User: A loop isoleucine stands out on this target, since the starting nanobody touches both its side chain and its backbone. The target is a DUF6801 domain-containing protein from Thermomonosporaceae: MKSVIKYAAFVMAATAALTGTVAVPAQAATVNKVLTYSCSFGLFPNLSNENALISFAGTFDDTAQVNVGTTPVDITTALSFFQSTATGLAAAGVSSIQIDGSIRLNVTQPNGTTVPLYLSHSFPQRPVSSGTIFSMTDDTRLISLYFRSAGTAEYRLSNLAFTATLKNSSGATLGTSEVTCTVKPNQDNLVTTTVVS

The nanobody starts as: QVQLQESGGGLVQAGGSLRLSCAASGNLPNVIAEGWYRQAPGKERELVAGIPFRRYIYYADSVKGRFTISRDNAKNTVYLQMNSLKPEDTAVYYCAVTIRGPGRGGQAEDYWGQGTQVTVSS

Computed backbone of the complex, before any changes:
Amino acid sequence: MKSVIKYAAFVMAATAALTGTVAVPAQAATVNKVLTYSCSFGLFPNLSNENALISFAGTFDDTAQVNVGTTPVDITTALSFFQSTATGLAAAGVSSIQIDGSIRLNVTQPNGTTVPLYLSHSFPQRPVSSGTIFSMTDDTRLISLYFRSAGTAEYRLSNLAFTATLKNSSGATLGTSEVTCTVKPNQDNLVTTTVVS
Amino acid sequence: QVQLQESGGGLVQAGGSLRLSCAASGNLPNVIAEGWYRQAPGKERELVAGIPFRRYIYYADSVKGRFTISRDNAKNTVYLQMNSLKPEDTAVYYCAVTIRGPGRGGQAEDYWGQGTQVTVSS
């Protein structure tokens, strides 16, 4: 376990005094959370309640120390849309799509306070064909977090807020659409926990 | 270069079963999604079953409960077990994979097999 770099991940005041102890190695768990979402494309009213999948993968500390920054997390996110979405986009003349925006990660701190983090994503342009699933990936980074109280920190995925850039078969931009997604019901959106001591 | 080869198609009577196989050459690094598609004459290609992220299993409503998709990691092979076949299942069946390109936010690329014919007689 490597020492984590101390950053203020939330707009936190610098702590005045840390003990002089040697950093304790953090144990970490590799997680890959998969959730289904319901998405609506603002430009296309008939593309509402479209199914999508998110895979959200990274290695998170199992434990952390009060006022000691967590290990930054390299996150790989995969996004898939299904055949009804691809068919609807293709019927509107869309041949490729780029998706940019954020994934909301809610961090419930040991003191019970929840702070949203917005993880920026840019999924590169890729082809869309009628009747197919289309999938894309991006890598992002969750910076070190500092917890001011002992207890359990919880990480939960929440809404997606994207903009789709739409192009036709000649590569000309047709326009942009908001893509807003919510976690579908009857799922556990907990990614992982970190025990802070 | 990823190459995919389907096998296991053929002629079967209604109510029968077939098992399709899709073998990939070499290792498949950075696979995002795997799936089986079909295309009947005069129709568009449609997704039948998929394993996005090699963990989530999806079935089209028309095949749910009758078809099962699975994967053998050691053989780099994806299977489609098709039970209770109906004449409406007659189509060319294709396997496909989506692979993430190298680098941050690598661009996704789709690879397709050549297809295997499934014909279900009444």

How do they meet?

Expert: All structures and binding outcomes here come from computation, and none has been measured. Numbering runs sequentially along each chain, without an antibody scheme. That isoleucine, Ile133, lies against the binder's framework Leu47, and its backbone hydrogen-bonds to binder Tyr37. CDR2 covers the strands around target Leu53, while CDR3 forms salt bridges. Each round is compared with the reference, the best design so far.

User: What does Tyr56Met/Gly105Ser do?

Expert: Predicted affinity decreases. In CDR2, methionine keeps tyrosine's contacts with target Val34 and Leu53 but misses Thr36, and binder Phe53 loses target Ser80. In CDR3, serine only grazes target Pro124. The two effects can't be separated.

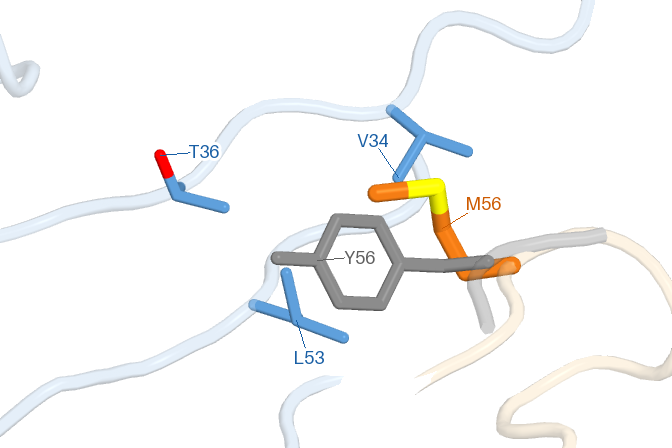
Tyr56Met beside target Val34, Thr36 and Leu53, with the old side chain gray, the new one orange and target residues blue. Here and below, any dashes link polar atoms that lie close in one sampled model; the discussion ignores those that don't recur across predictions.

User: And Phe53Tyr/Ala108Asp?

Expert: It scores far below the reference, with no reliable pose. Binder Phe53 normally spans target Leu53, Ile54, Ser55, Ala78, Leu79 and Ser80, while CDR3's Ala108 skims target Arg126. Both mutations add polar groups that may be costly to bury.

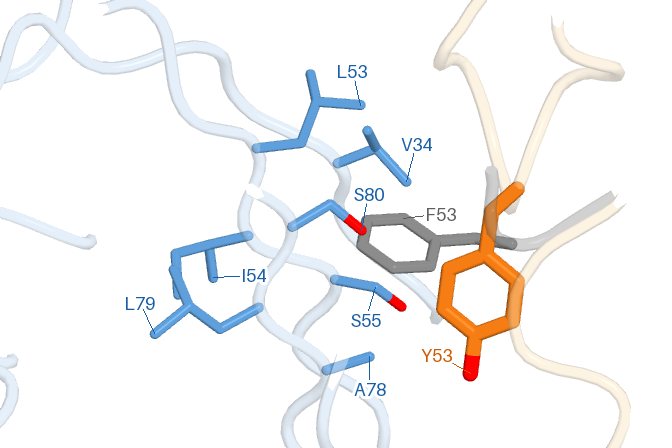
Phe53Tyr laid onto the reference pose, near target Leu53, Ala78 and Ser80.

User: What about Phe53Val/Tyr56Gln/Gly105Thr/Gly106Ile?

Expert: The calculation strongly disfavors it and finds no convincing complex. CDR2 gives up the aromatic rings covering target Leu53, and CDR3 loses flexible glycines near target Pro124. Any of these could contribute.

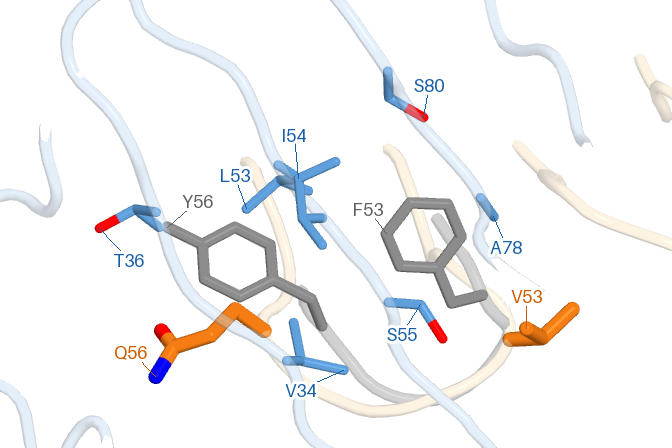
Tyr56Gln and Phe53Val laid onto the reference pose, by target Val34, Leu53 and Ala78.

User: How does Tyr56Phe/Tyr58Ala/Arg100Lys/Asp110His fare?

Expert: It is predicted to bind far worse, and its placement is uncertain. In the reference, binder Tyr58 rests on target Phe82, Arg100 pairs with target Asp139, and Asp110 with target Arg126. Lysine keeps its charge, but histidine cannot replace an acid. No single cause is isolated.

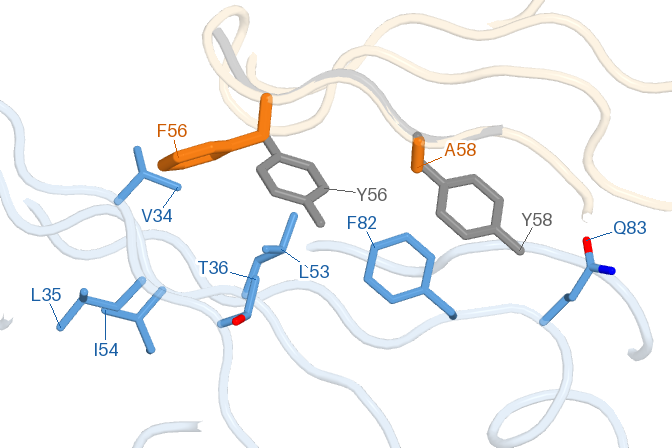
Tyr56Phe and Tyr58Ala laid onto the reference pose, near target Thr36, Leu53 and Phe82.

User: What happens with Tyr56Ser alone?

Expert: Binding becomes far less likely, by the model, and no dependable pose emerges. Serine is probably too small and polar to cover target Val34, Thr36 and Leu53 as the ring does.

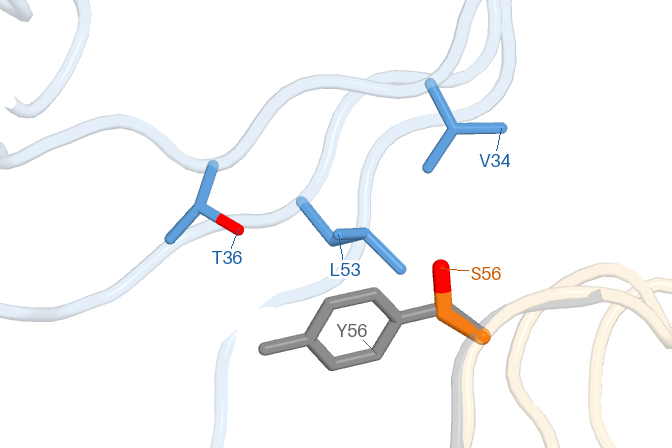
Tyr56Ser beside target Val34, Thr36 and Leu53.

User: And Thr98His/Gly105Pro in CDR3?

Expert: Predicted affinity drops sharply, without a settled pose. Binder Thr98 only brushes target Arg126 and Ser135, and Gly105 brushes Pro124 and Asp138, so lost contacts explain little. Histidine may crowd the interface, or proline may distort the loop.

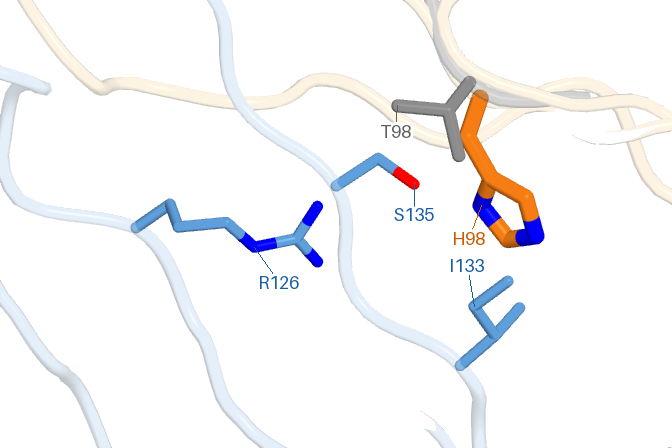
Thr98His laid onto the reference pose, near target Arg126, Ile133 and Ser135.

User: What does Ala108Val do?

Expert: It scores above the reference and replaces it. Alanine hardly reaches target Arg126, whereas valine packs against it, plausibly using the nonpolar stretch of the arginine side chain. That seems to outweigh the packing lost between binder Phe53 and target Ser80, and between binder Arg55 and target Asn32.

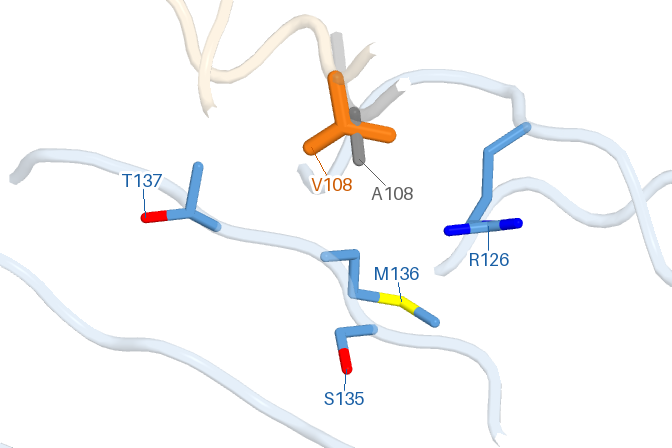
Ala108Val beside target Arg126, Ser135 and Met136.

User: With Val108 in place, what about Tyr56Ile?

Expert: The calculation disfavors it. Isoleucine retains target Leu53 but trades Thr36 for Val34, and the pose shifts. Despite new contacts elsewhere, binder Phe53 slips off target Leu53, Ile54 and Leu79, suggesting that Tyr56 helps seat the whole loop.

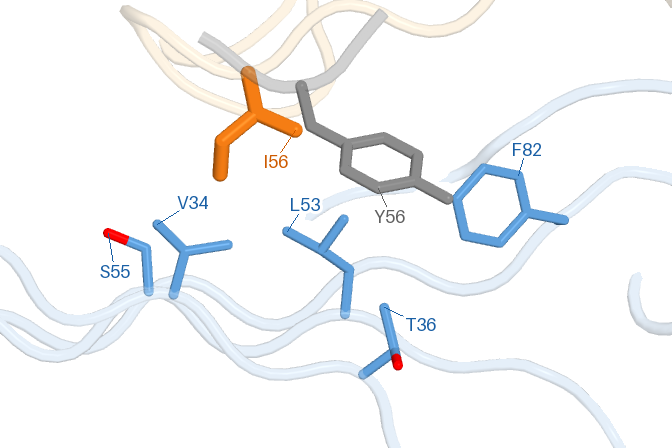
Tyr56Ile among target Val34, Thr36 and Leu53.

User: And Arg55His/Arg100Ser/Gly106Arg/Asp110Gly?

Expert: This is predicted to bind much worse, with no trustworthy pose. It removes the binder's side of the salt bridges to target Asp139 and Arg126, and the arginine that bonds to the backbone of target Asn32. The bridges are plausible suspects, though untested alone.

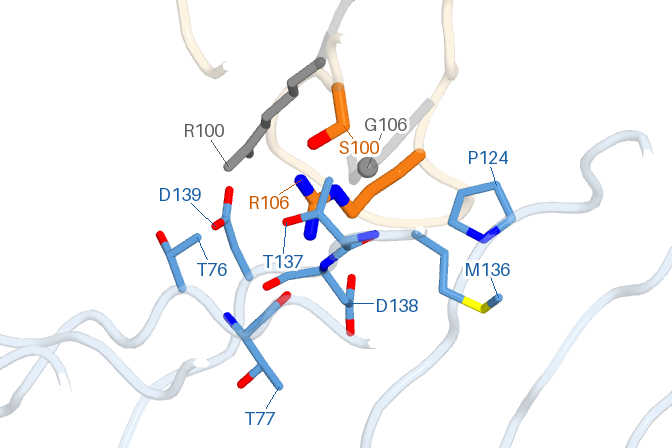
Gly106Arg and Arg100Ser laid onto the reference pose, near target Pro124, Thr137 and Asp139.

User: What about Ile32Ala in CDR1?

Expert: It scores far below the reference, and the model cannot place it confidently. Isoleucine lies against target Ser135. Trimming it probably leaves a gap there or loosens the binder's own loops.

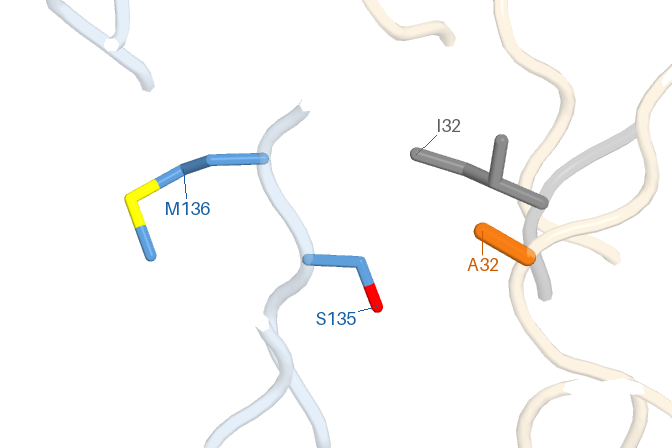
Ile32Ala beside target Ser135 and Met136.

User: How does Phe53Tyr do by itself?

Expert: Predicted affinity decreases. Tyrosine keeps target Ser55 and Ala78 but loses Val34, Leu53, Ile54 and Leu79. The added hydroxyl apparently stops the ring from settling as phenylalanine does.

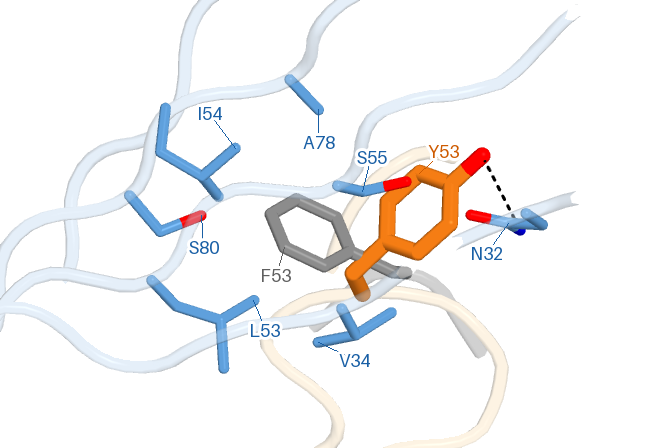
Phe53Tyr near target Leu53, Ser55 and Ala78.

User: And Val108Leu?

Expert: By the model, it is far less likely to bind, and no clear pose remains. Valine fits against target Arg126, so leucine's longer, differently branched side chain may overfill that space.

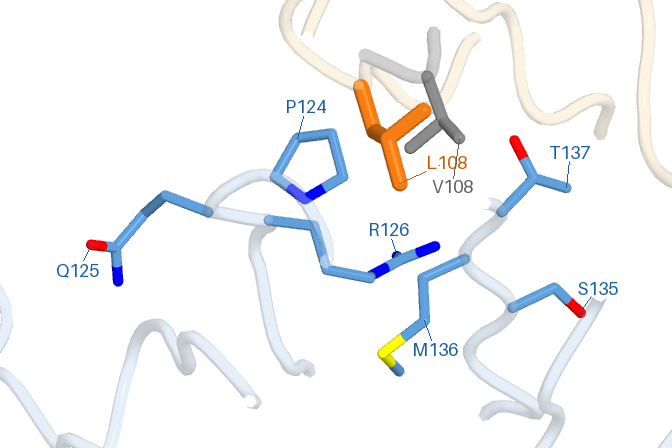
Val108Leu near target Arg126, Met136 and Thr137.

User: What does Ala33Val in CDR1 do?

Expert: Predicted affinity increases greatly, making this the reference. Alanine only skims target Ser135, while valine reaches target Ile133. It likely extends the hydrophobic cover that the framework already gives that isoleucine.

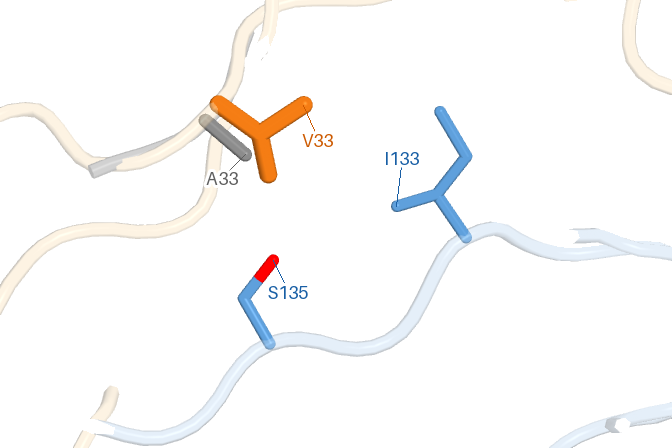
Ala33Val beside target Ile133 and Ser135.

User: What about Phe53Tyr with Val33 present?

Expert: It scores below the new reference. Tyrosine now hydrogen-bonds to target Ser80 and to the backbones of Leu53, Ala78 and Ser80, but again loses packing on Ile54 and Leu79. The bonds apparently don't repay that loss and the cost of taking a hydroxyl out of water.

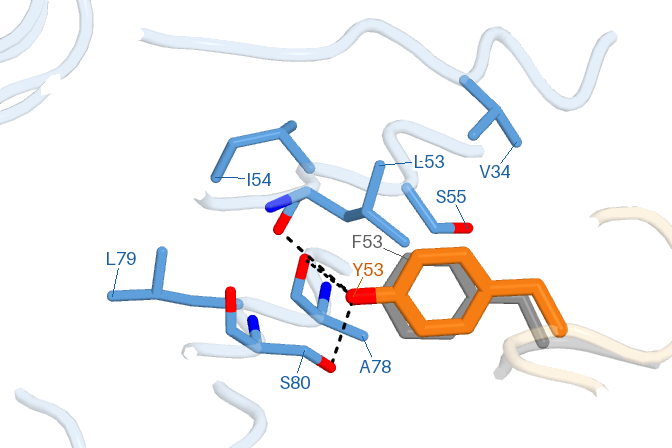
Phe53Tyr among target Leu53, Ala78 and Ser80.

User: And Ile32Leu/Pro52Ile?

Expert: The pair is favored by the calculation and carried forward. In CDR2, proline packs only on target Leu53, whereas isoleucine also reaches Phe82 and Ile133. Binder Tyr56 gains target Phe82 too. Leu32 gives up target Thr137 and sits loosely, so the contacts point toward Ile52, though neither mutation is tested alone.

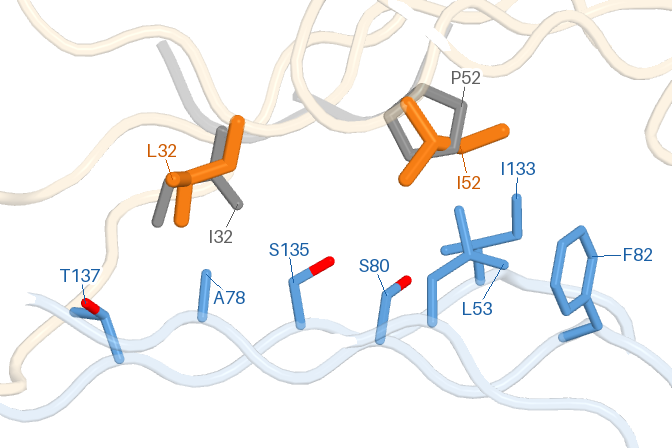
Pro52Ile and Ile32Leu near target Leu53, Phe82, Ile133 and Ser135.

User: What about Arg55Val/Tyr58Glu/Gly101Val/Gly106Val?

Expert: It is predicted to bind better and becomes the reference. Where glycine made only glancing contact, Val106 packs on target Pro124, Thr137, Asp138 and Asp139, and its backbone hydrogen-bonds to Thr137. Binder Val55 keeps target Val34 but drops Asn32, Glu58 preserves tyrosine's contacts with target Phe82 and Gln83, and Val101 makes no lasting contact. Binder Leu32 settles onto target Ser135 and Thr137, while Tyr56 leaves target Thr36. Val106 is a plausible contributor, but the credit can't be divided.

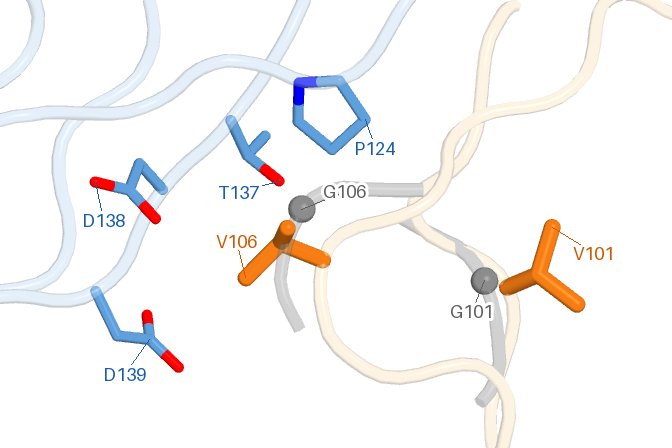
Gly106Val and Gly101Val, with target Pro124, Thr137, Asp138 and Asp139.

User: Which design is best overall?

Expert: The one carrying Ile32Leu/Ala33Val/Pro52Ile/Arg55Val/Tyr58Glu/Gly101Val/Gly106Val/Ala108Val. It scores far above the start, with a confidently modelled interface.

Its sequence is: QVQLQESGGGLVQAGGSLRLSCAASGNLPNVLVEGWYRQAPGKERELVAGIIFRVYIEYADSVKGRFTISRDNAKNTVYLQMNSLKPEDTAVYYCAVTIRVPGRGVQVEDYWGQGTQVTVSS

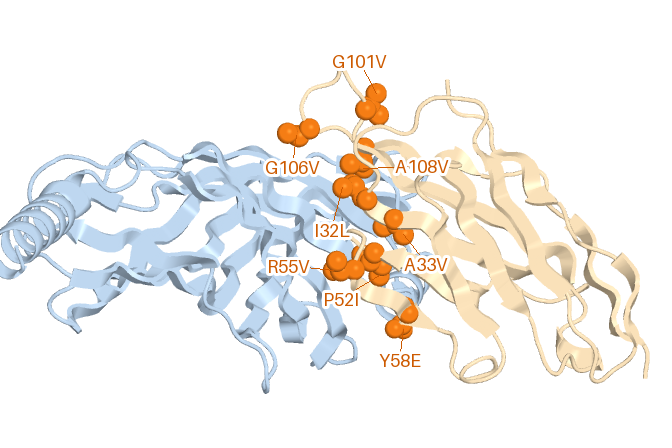
The final complex, with the target pale blue, the binder pale orange and side chains that differ from the start as orange spheres.

User: So what does this target want from a binder?

Expert: The predictions favor closely fitted nonpolar cover over target Leu53, Phe82 and Ile133. On the binder, that means phenylalanine at 53, tyrosine at 56 and valine at 33, beside framework Tyr37 and Leu47. Position 108 suits valine against target Arg126, and position 32 seems to need the bulk of isoleucine or leucine. Ile52 and Val106 add contacts, although their support comes only from combined mutations. Every favored design keeps binder Arg100 and Asp110 opposite target Asp139 and Arg126.

The predictions argue against adding a hydroxyl at binder position 53, even when it makes hydrogen bonds, against replacing the ring at 56 with serine or isoleucine, against alanine at 32, and against enlarging 108 to leucine.